# Side-chain changes in a minibinder modelled against an Fe2OG dioxygenase domain-containing protein

The binder covered a mixed surface on its target, an Fe2OG dioxygenase domain-containing protein. Helices, strands and adjoining loops presented nonpolar side chains and exposed backbone, bordered by charged residues. The starting design was a three-helix minibinder of 64 residues. All structures and outcomes reported here were predicted from a structural model and, although plausible, have not been verified by measurement.

Target sequence: MLTESIEFSTTALAADARVLEQLATDGYVIVPNFMSSEHCQRLYSYSLGLGPHQWQQAGIGRADSYTTNSAVRQDKIRWLSSEYLLEQRYLQLMERLRLALNGALFMGLFDYECHLAHYPPGAFYRKHLDAFKGRSNRLLSTVLYLNDDWQPQDGGELVIYGEHGQVLETILPQAGTLVVFLSDEFIHEVKAGRRDRYSITGWYRLNTSIGGVVDPTL

Starting binder sequence: MLRIFEFYARYFTREQFKEKKKQLAKYFREIFGGKFADLTDEEIEEFLDKEFDEGLEKLKERLR

Here is the predicted structure of the unmutated complex.
Amino acid sequence: MLTESIEFSTTALAADARVLEQLATDGYVIVPNFMSSEHCQRLYSYSLGLGPHQWQQAGIGRADSYTTNSAVRQDKIRWLSSEYLLEQRYLQLMERLRLALNGALFMGLFDYECHLAHYPPGAFYRKHLDAFKGRSNRLLSTVLYLNDDWQPQDGGELVIYGEHGQVLETILPQAGTLVVFLSDEFIHEVKAGRRDRYSITGWYRLNTSIGGVVDPTL
Amino acid sequence: MLRIFEFYARYFTREQFKEKKKQLAKYFREIFGGKFADLTDEEIEEFLDKEFDEGLEKLKERLR
């Protein structure tokens, strides 16, 4: 295992004006080859090595309204923690991105949470928003895909919808692609696929009270 | 309208936006290169003011 020596590198950092321009303009950006296939394979292999007890059924809603509903969502997840070396490396990469976004676009991103997600063949996630305005402190959704050699006929697409219900993007979950989008703006879904589909899904959050009240600093 | 302005309109008061506008103008020149490369800081600030106003109008529409 080479996990303890891995440093994740990216093609899209704060200095990449095109990524920042697209995010500012469109409210979302798709970054192919954000992470190399080699590094994605390490995360993919790590995910395969996790035991069943390290996964949980994914839910919908937050806090008091949190529940599971397989008619809506069918992935299994594992929240990442800095206690584990490879998970810590990914969290460190996304911390660098948080600082870059704050410095360039003044977004006030306070922290980041993320989980591995596994969709077995046939699993889907129906249309949803990741955050409702005034009811969540999630601002930016991120998804990194880990699957090598994904073919169009495998399905499993992320579909991003515009405010009038039109399809903006249909994205195959190919290893190394990072998708970033405003959490309260873009309805999206995961279509059923024919292969096991692995990703890391996360959220940059604001330090604000749900309902618009500003929390004390720190 | 640039979609980031839906965020700014939601989370900044107009006074807070005015405080950040000069710095944003410099960053937008760097980020948006050719579109803004030949504009003065004042011209970019005027563009940002229009974008912020459009963001506020969009926010009102979504809250109806």
């Amino acid at each position: 295992m080479l996990t303890e020596s891995i440093e994740f590198s990216t093609t899209a950092l704060a200095a990449d004006a095109r990524v920042l321009e697209q995010l500012a303009t469109d409210g979302y950006v798709i970054v192919p080859n954000f992470m190399s296939s080699e590094h994605c394979q390490r995360l993919y292999s790590y995910s395969l090595g996790l035991g069943p007890h390290q996964w949980q059924q994914a839910g919908i809603g937050r806090a008091d309204s949190y529940t599971t509903n397989s008619a809506v969502r069918q992935d299994k997840i594992r929240w990442l923690s800095s206690e584990y070396l490879l998970e810590q490396r990914y969290l460190q990469l996304m911390e660098r991105l948080r600082l870059a976004l704050n410095g360039a676009l003044f977004m006030g991103l306070f922290d980041y949470e993320c989980h591995l997600a596994h969709y077995p063949p046939g699993a889907f996630y129906r249309k949803h928003l990741d955050a409702f305005k005034g009811r969540s402190n999630r601002l930016l959704s991120t998804v990194l895909y880990l699957n090598d050699d994904w073919q169009p006929q495998d399905g499993g697409e992320l579909v991003i919808y515009g405010e009038h219900g039109q399809v903006l993007e249909t994205i195959l979950p190919q290893a190394g692609t990072l998708v970033v989008f405003l959490s309260d703006e873009f309805i999206h879904e995961v279509k059923a696929g024919r292969r096991d589909r692995y990703s890391i899904t996360g959220w940059y959050r604001l330090n604000t009270s749900i309902g618009g009240v500003v929390d004390p600093t720190l | 309208m640039l979609r980031i302005f839906e965020f700014y309109a939601r989370y900044f008061t107009r006074e807070q936006f005015k405080e950040k506008k000069k710095q944003l103008a410099k960053y937008f020149r760097e980020i948006f290169g050719g579109k803004f490369a030949d504009l003065t800081d004042e011209e970019i600030e005027e563009f940002l003011d229009k974008e912020f106003d459009e963001g506020l109008e969009k926010l009102k529409e979504r809250l109806r």

## Trial 1: Ile4→Leu/Lys20→Phe/Phe32→Arg

Ile4→Leu/Lys20→Phe/Phe32→Arg was predicted to bind far worse than the starting design and was discarded. Originally, binder Ile4 lay against target Ala24 and Met107, Lys20 against target Phe106, and Phe32 against target Glu21 and Ala24. The variant could not be placed reliably on the target. Losing the ring at position 32 may have removed useful packing, but the changes were not separated.

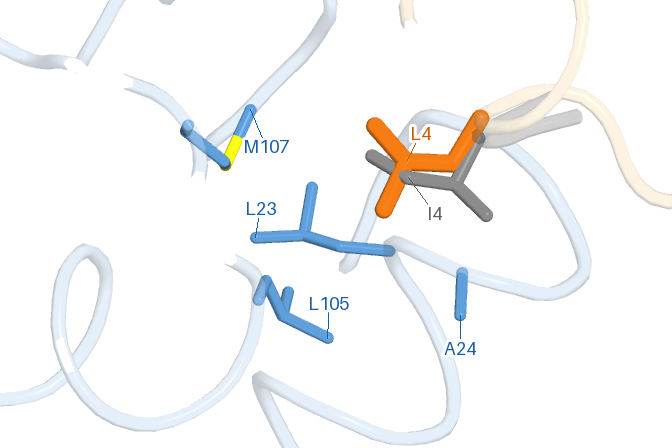
Ile4→Leu, with the old side chain in gray, the new one in orange, and target residues including Ala24, Leu105 and Met107 in blue. The close-ups each come from a single predicted structure, whose polar contacts are dashed; a bond that most other predictions lack is treated as absent in the text.

## Trial 2: Phe7→Lys

The calculation strongly disfavored Phe7→Lys, and the starting design was retained. Phe7, in the binder's first helix, had rested on target Met107, Leu139 and Leu206. No dependable complex emerged with lysine, probably because a charged amine is costly to bury among these nonpolar side chains.

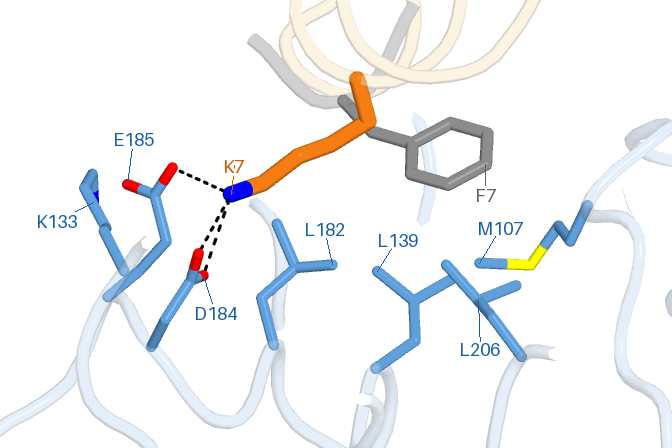
Phe7→Lys beside target Met107, Leu139 and Leu206.

## Trial 3: Arg3→Trp

Arg3→Trp left predicted binding about the same and was not adopted. This first-helix position kept its backbone hydrogen bonds to target Ala24 and Thr25. Tryptophan gave up the salt bridge to target Glu185 and packing against Thr25, Asp26 and Phe186, but reached Met107 and Leu182. Elsewhere, binder Lys58 lost its salt bridge to target Glu163, and binder Arg10 approached the like charge of target Lys133. The new nonpolar contacts may have offset these costs.

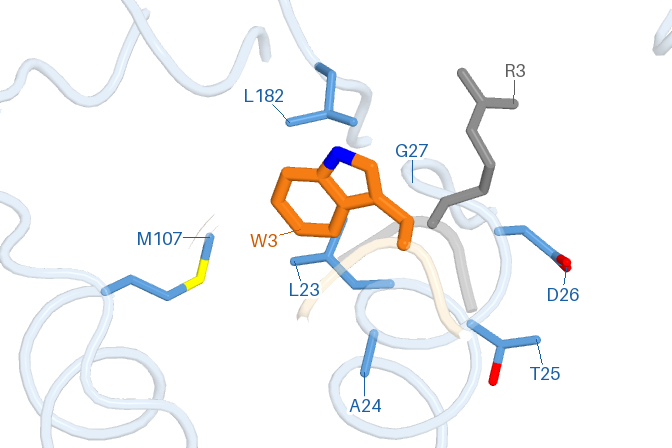
Arg3→Trp with target Ala24, Thr25, Gly27, Met107 and Leu182.

## Trial 4: Phe7→Leu/Tyr8→Arg/Tyr11→Arg

Phe7→Leu/Tyr8→Arg/Tyr11→Arg gave a much poorer predicted binder and was dropped. Alongside the nonpolar contacts of binder Phe7, Tyr8 had hydrogen-bonded to the backbone of target Leu105, and Tyr11 had touched target Leu206. The variant's position was uncertain. Stripping aromatic rings from the first helix while adding charge plausibly made it a poor match for this hydrophobic surface.

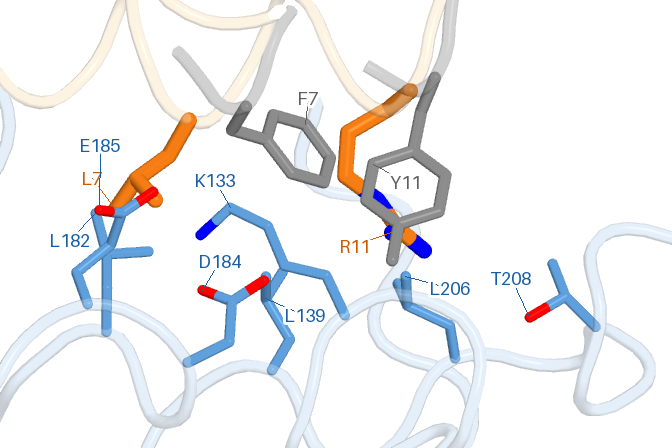
Tyr11→Arg and Phe7→Leu, laid onto the earlier design's pose, near target Leu139, Asp184 and Leu206.

## Trial 5: Arg3→His

Arg3→His was neither favored nor disfavored by the calculation, so arginine stayed. Histidine preserved the backbone hydrogen bonds and the contacts with target Asp26 and Gly27, but not the salt bridge to Glu185. Binder Arg10 again neared target Lys133. As with tryptophan, the result suggested that arginine's salt bridge was dispensable.

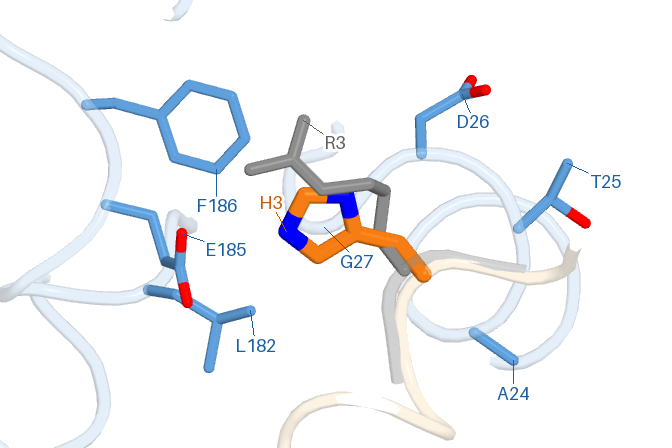
Arg3→His with target Asp26, Gly27, Glu185 and Phe186.

## Trial 6: Phe32→Val

With Phe32→Val, the design was predicted to bind far worse, and the change was rejected. Phe32, in the binder's second helix, had covered Glu21 and Ala24 on a target helix, whereas the valine variant had no well-defined placement. Valine is also hydrophobic, so the reach or flat face of the ring probably mattered.

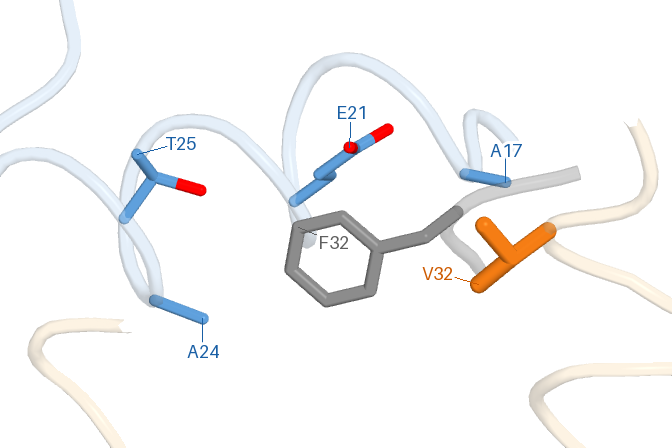
Phe32→Val facing target Ala17, Glu21, Ala24 and Thr25.

## Trial 7: Leu2→Ser/Tyr8→Phe/Tyr27→Phe

Leu2→Ser/Tyr8→Phe/Tyr27→Phe was heavily disfavored by the calculation and was not kept. Binder Leu2 had touched target Thr25, and binder Tyr27 had lain over target Gly103 and Ala104. No trustworthy arrangement was obtained for the variant. Phenylalanine at position 8 lacks the hydroxyl needed to bond to the backbone of target Leu105, a possible cause that this trial did not isolate.

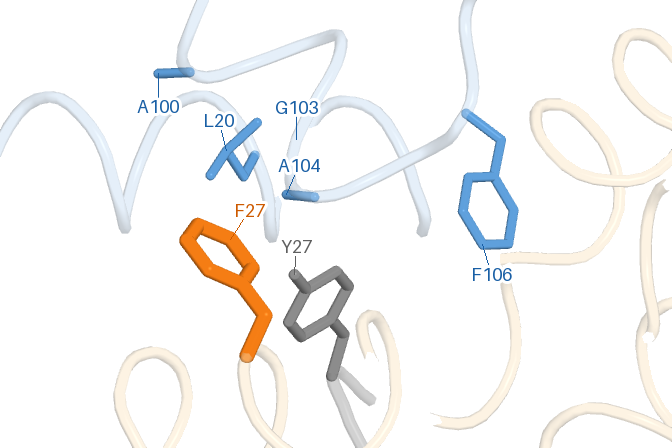
Tyr27→Phe near target Gly103, Ala104 and Phe106.

## Trial 8: Arg3→Lys

Arg3→Lys produced a better predicted binder, which became the best design so far. Lysine retained the backbone hydrogen bonds to target Ala24 and Thr25 and the salt bridge to Glu185. It also leaned against Glu185, while giving up packing with target Thr25 and Phe186. Because arginine had formed the same salt bridge without outperforming tryptophan or histidine, the gain may have reflected the fit of the slimmer side chain more than its charge.

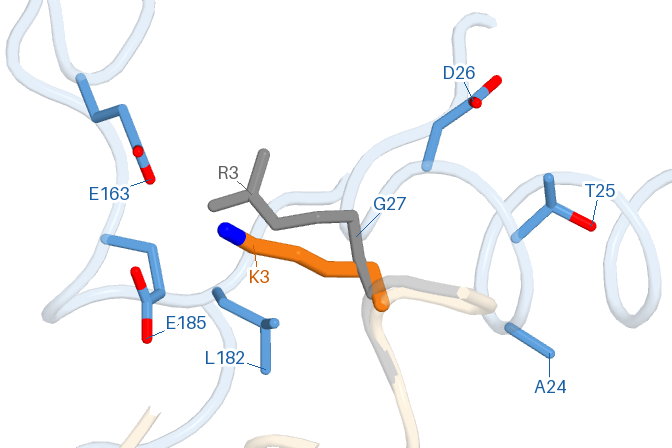
Arg3→Lys with target Ala24, Thr25, Asp26, Gly27 and Glu185.

## Trial 9: Glu19→Ala

Glu19→Ala made no appreciable difference to predicted binding relative to the Lys3 design and was not carried forward. Neither side chain at this second-helix position made persistent contact with the target, consistent with the neutral result.

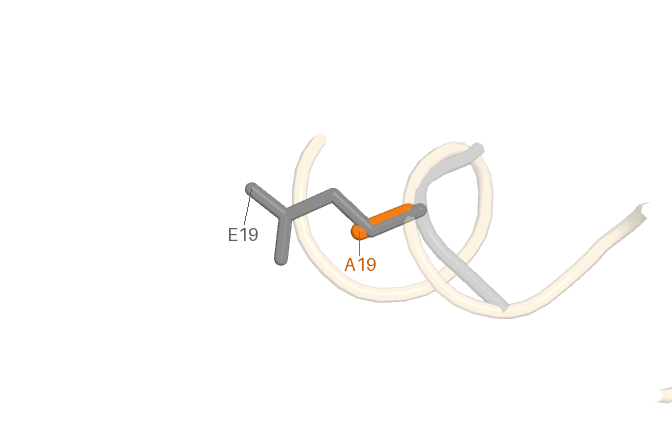
Glu19→Ala, with no target residue close enough to be drawn.

## Trial 10: Tyr11→Phe/Lys20→Asp/Phe28→Ala

The Tyr11→Phe/Lys20→Asp/Phe28→Ala variant was predicted to bind much worse and was set aside. In the best design so far, binder Tyr11 met target Leu206 and Val213, Lys20 met target Phe106, and Phe28 grazed target Leu105. The variant's own contacts could not be established. Aspartate offers little nonpolar surface to an aromatic ring, and alanine at position 28 may have left a cavity.

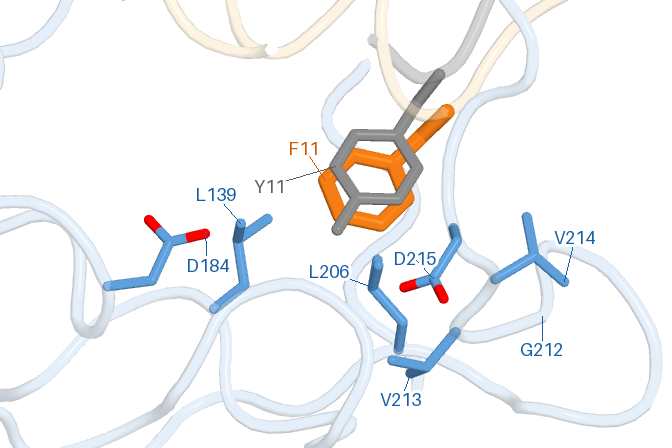
Tyr11→Phe beside target Leu206, Val213 and Val214.

## Trial 11: Tyr11→Trp/Thr13→Asn/Leu24→Val

The calculation strongly disfavored Tyr11→Trp/Thr13→Asn/Leu24→Val, leaving the Lys3 design in place. Binder Leu24 had rested against target Phe106, while Thr13, in a binder loop, had no lasting target contact. Without a reliable complex, any explanation was tentative: tryptophan may have been too bulky beside target Leu206 and Val213, or valine too short to reach Phe106.

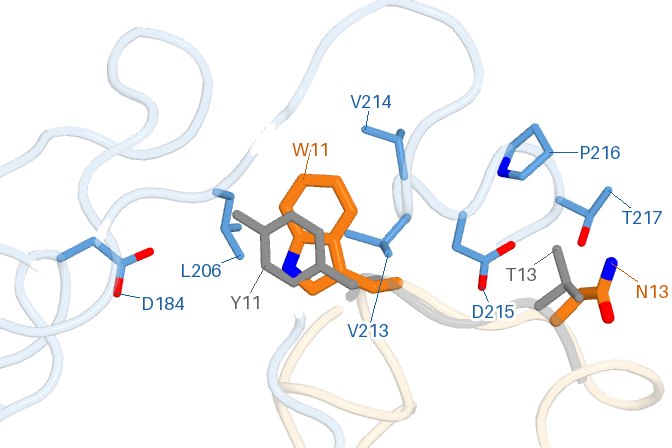
Tyr11→Trp and Thr13→Asn, superimposed on the earlier design's pose, near target Leu206, Val213 and Pro216.

## Trial 12: Ile4→Trp/Phe12→Val/Lys20→Val

Ile4→Trp/Phe12→Val/Lys20→Val yielded a far poorer predicted binder and was discarded. Binder Lys20 and, marginally, Phe12 had contacted target Phe106. Binder Ile4 had sat against target Met107 and Ala24, with a backbone hydrogen bond to the latter. The variant found no convincing placement, perhaps because a large indole could not fit where the backbones ran so close.

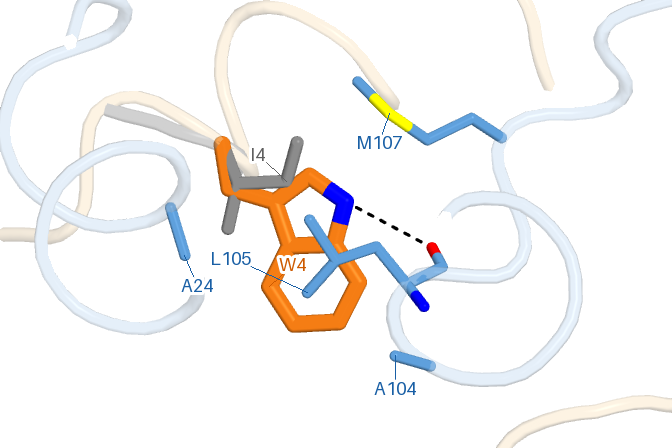
Ile4→Trp among target Ala24, Ala104, Leu105 and Met107.

## Trial 13: Lys3→Arg/Tyr27→Phe/Ile31→Leu

Lys3→Arg/Tyr27→Phe/Ile31→Leu was predicted to bind worse than the best design so far and was not adopted. Binder Arg3 kept the salt bridge to target Glu185 but no longer lay against it. Phe27 held target Ala104 and lost tyrosine's contact with Phe106, while Leu31 touched target Ala17 as well as Leu20 and Glu21. Reversing the favorable change of trial 8 probably contributed, though the effects of the other changes remained unresolved.

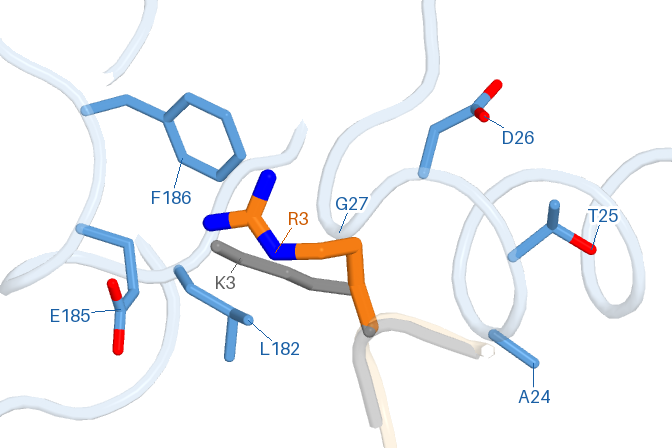
Lys3→Arg with target Thr25, Asp26, Glu185 and Phe186.

## Trial 14: Tyr11→Phe/Phe28→Met/Leu56→Trp

Tyr11→Phe/Phe28→Met/Leu56→Trp was sharply disfavored by the calculation and was dropped. The variant could not be positioned with any certainty. Binder Tyr11 had contacted target Leu206 and Val213, but Phe28 had only brushed target Leu105, and Leu56, in the third helix, had no consistent target partner. Either loss of the Tyr11 hydroxyl or disturbed packing within the binder could have been responsible.

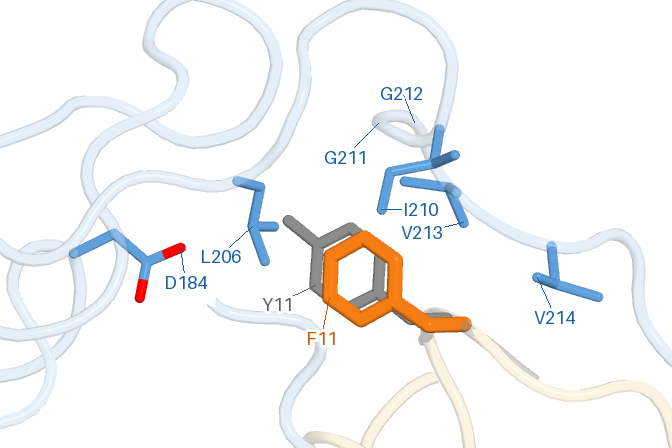
Tyr11→Phe near target Asp184, Leu206 and Val213.

## Trial 15: Arg62→Lys

Predicted binding was essentially unchanged by Arg62→Lys, and the best design so far stood. Both side chains at this third-helix position formed a salt bridge with target Glu185 while lying near the positive charge of target Lys133. The balance of attraction and repulsion was apparently preserved.

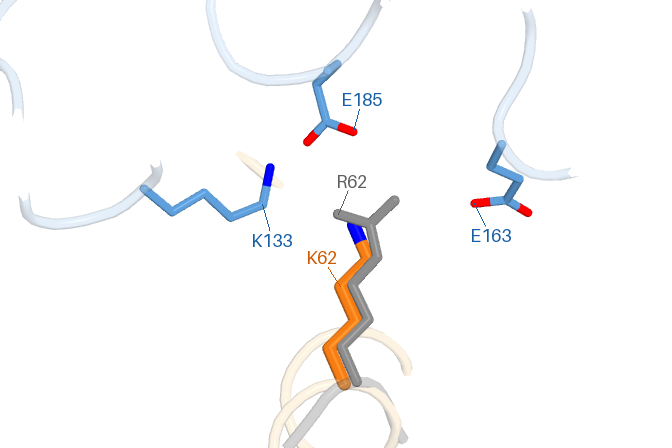
Arg62→Lys with target Lys133, Glu163 and Glu185.

## Trial 16: Lys20→Ile/Tyr27→Met/Arg62→Lys

Lys20→Ile/Tyr27→Met/Arg62→Lys was predicted to bind far better, and all three changes were carried forward with Lys3. Binder Ile20 still contacted target Phe106, Met27 kept target Ala104 but lost Phe106, and Lys62 had the same charged neighbors as arginine. These contacts did not by themselves explain so large a gain. Since Arg62→Lys alone had been neutral, the benefit probably arose at position 20, position 27 or both. Isoleucine and methionine may have offered a more uniformly nonpolar face to this hydrophobic stretch of the target.

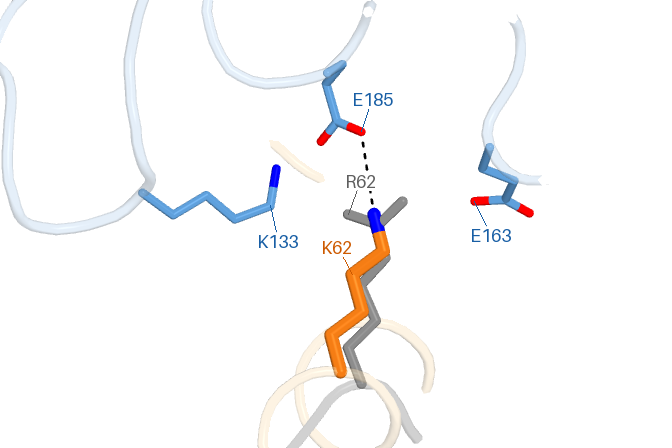
Arg62→Lys beside target Lys133, Glu163 and Glu185.

## Trial 17: Arg10→Phe/Phe12→Tyr/Leu63→Asn

The calculation favored Arg10→Phe/Phe12→Tyr/Leu63→Asn, and this variant became the best design so far. Binder Phe10 lay against target Lys133 and Gly134, without the like charge that arginine had brought near Lys133. Tyr12 hydrogen-bonded to the backbone of target Phe106, a residue that Phe12 had only skimmed. Position 63 had no regular target contact before or after.

Elsewhere, binder Leu24 gained contact with target Leu105, and binder Lys62 added a salt bridge to target Glu163 and was no longer close to Lys133. Reduced repulsion and the new hydrogen bond were both plausible contributors, but neither was tested alone.

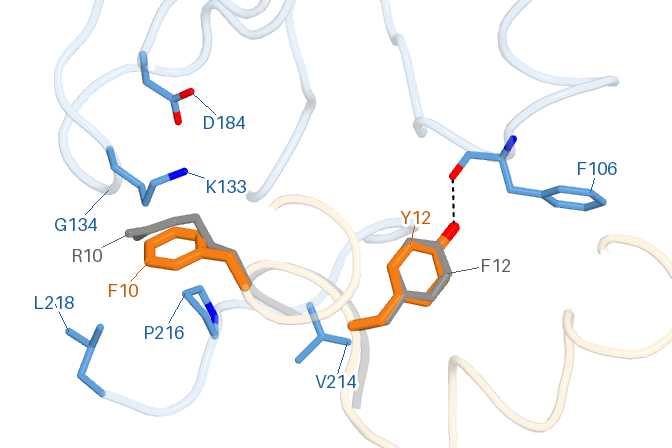
Arg10→Phe and Phe12→Tyr with target Phe106, Lys133 and Gly134.

## Trial 18: Phe7→Tyr/Ile31→Thr/Arg64→Gln

Phe7→Tyr/Ile31→Thr/Arg64→Gln made a poorer predicted binder and was not kept. Binder Tyr7 stayed against target Met107 and Leu139 and added a hydrogen bond to the Met107 backbone. Thr31 touched target Ala17 in place of Leu20 and Glu21, and position 64 still had no stable partner. Binder Phe32 gained contact with target Leu20, while binder Leu24 lost target Leu105. Weaker nonpolar packing at position 31, or the cost of burying a hydroxyl at position 7, may have outweighed the added bond.

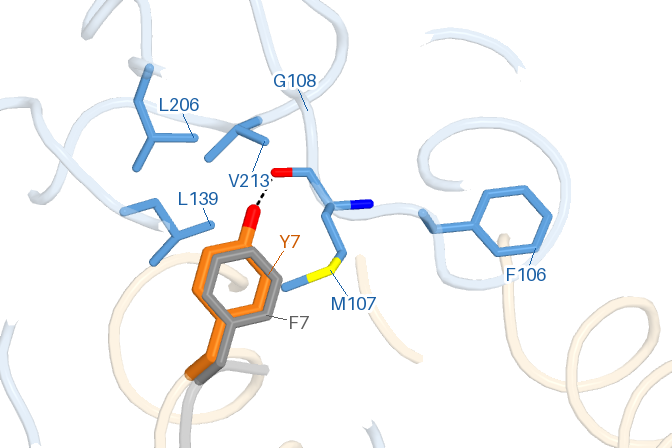
Phe7→Tyr near target Met107, Leu139 and Leu206.

## The final design and what the target favored

The best design overall came from trial 17 and was predicted to bind far better than the start, with a confidently modelled interface. It carried Arg3→Lys/Arg10→Phe/Phe12→Tyr/Lys20→Ile/Tyr27→Met/Arg62→Lys/Leu63→Asn.

Final binder sequence: MLKIFEFYAFYYTREQFKEIKKQLAKMFREIFGGKFADLTDEEIEEFLDKEFDEGLEKLKEKNR

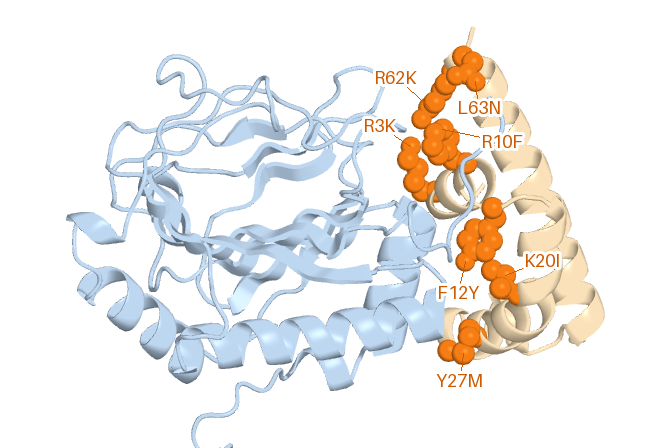
The whole final complex, with the target in pale blue, the binder in pale orange, and side chains that differ from the start as orange spheres.

The predictions favored a largely nonpolar binder face. On the first helix, Ile4, Phe7 and Tyr11 together covered target Ala24, Leu105, Met107, Leu139 and Leu206. On the second, Ile20, Leu24 and Met27 covered target Ala104 to Phe106, while Ile31 and Phe32 met the target helix around Glu21. The single-change evidence was clearest for an uncharged, hydrophobic residue at position 7 and a large one at position 32, with phenylalanine preferred at both.

Around this face, the favored design hydrogen-bonded to the target's backbone through the main chain of binder residues 3 and 4 and the hydroxyls of Tyr8 and Tyr12. Lysines at binder positions 3, 58 and 62 paired with the acidic edge formed by target Glu163 and Glu185, and an uncharged ring at position 10 faced target Lys133. Position 3 tolerated varied side chains but did best with lysine.

The calculation argued most directly against lysine at position 7 and valine at position 32. Replacing Ile4, Tyr8, Tyr11, Leu24, Phe28 or Ile31 was also disfavored, although only in combination with other changes, so the predictions supported keeping these residues without showing that each was essential.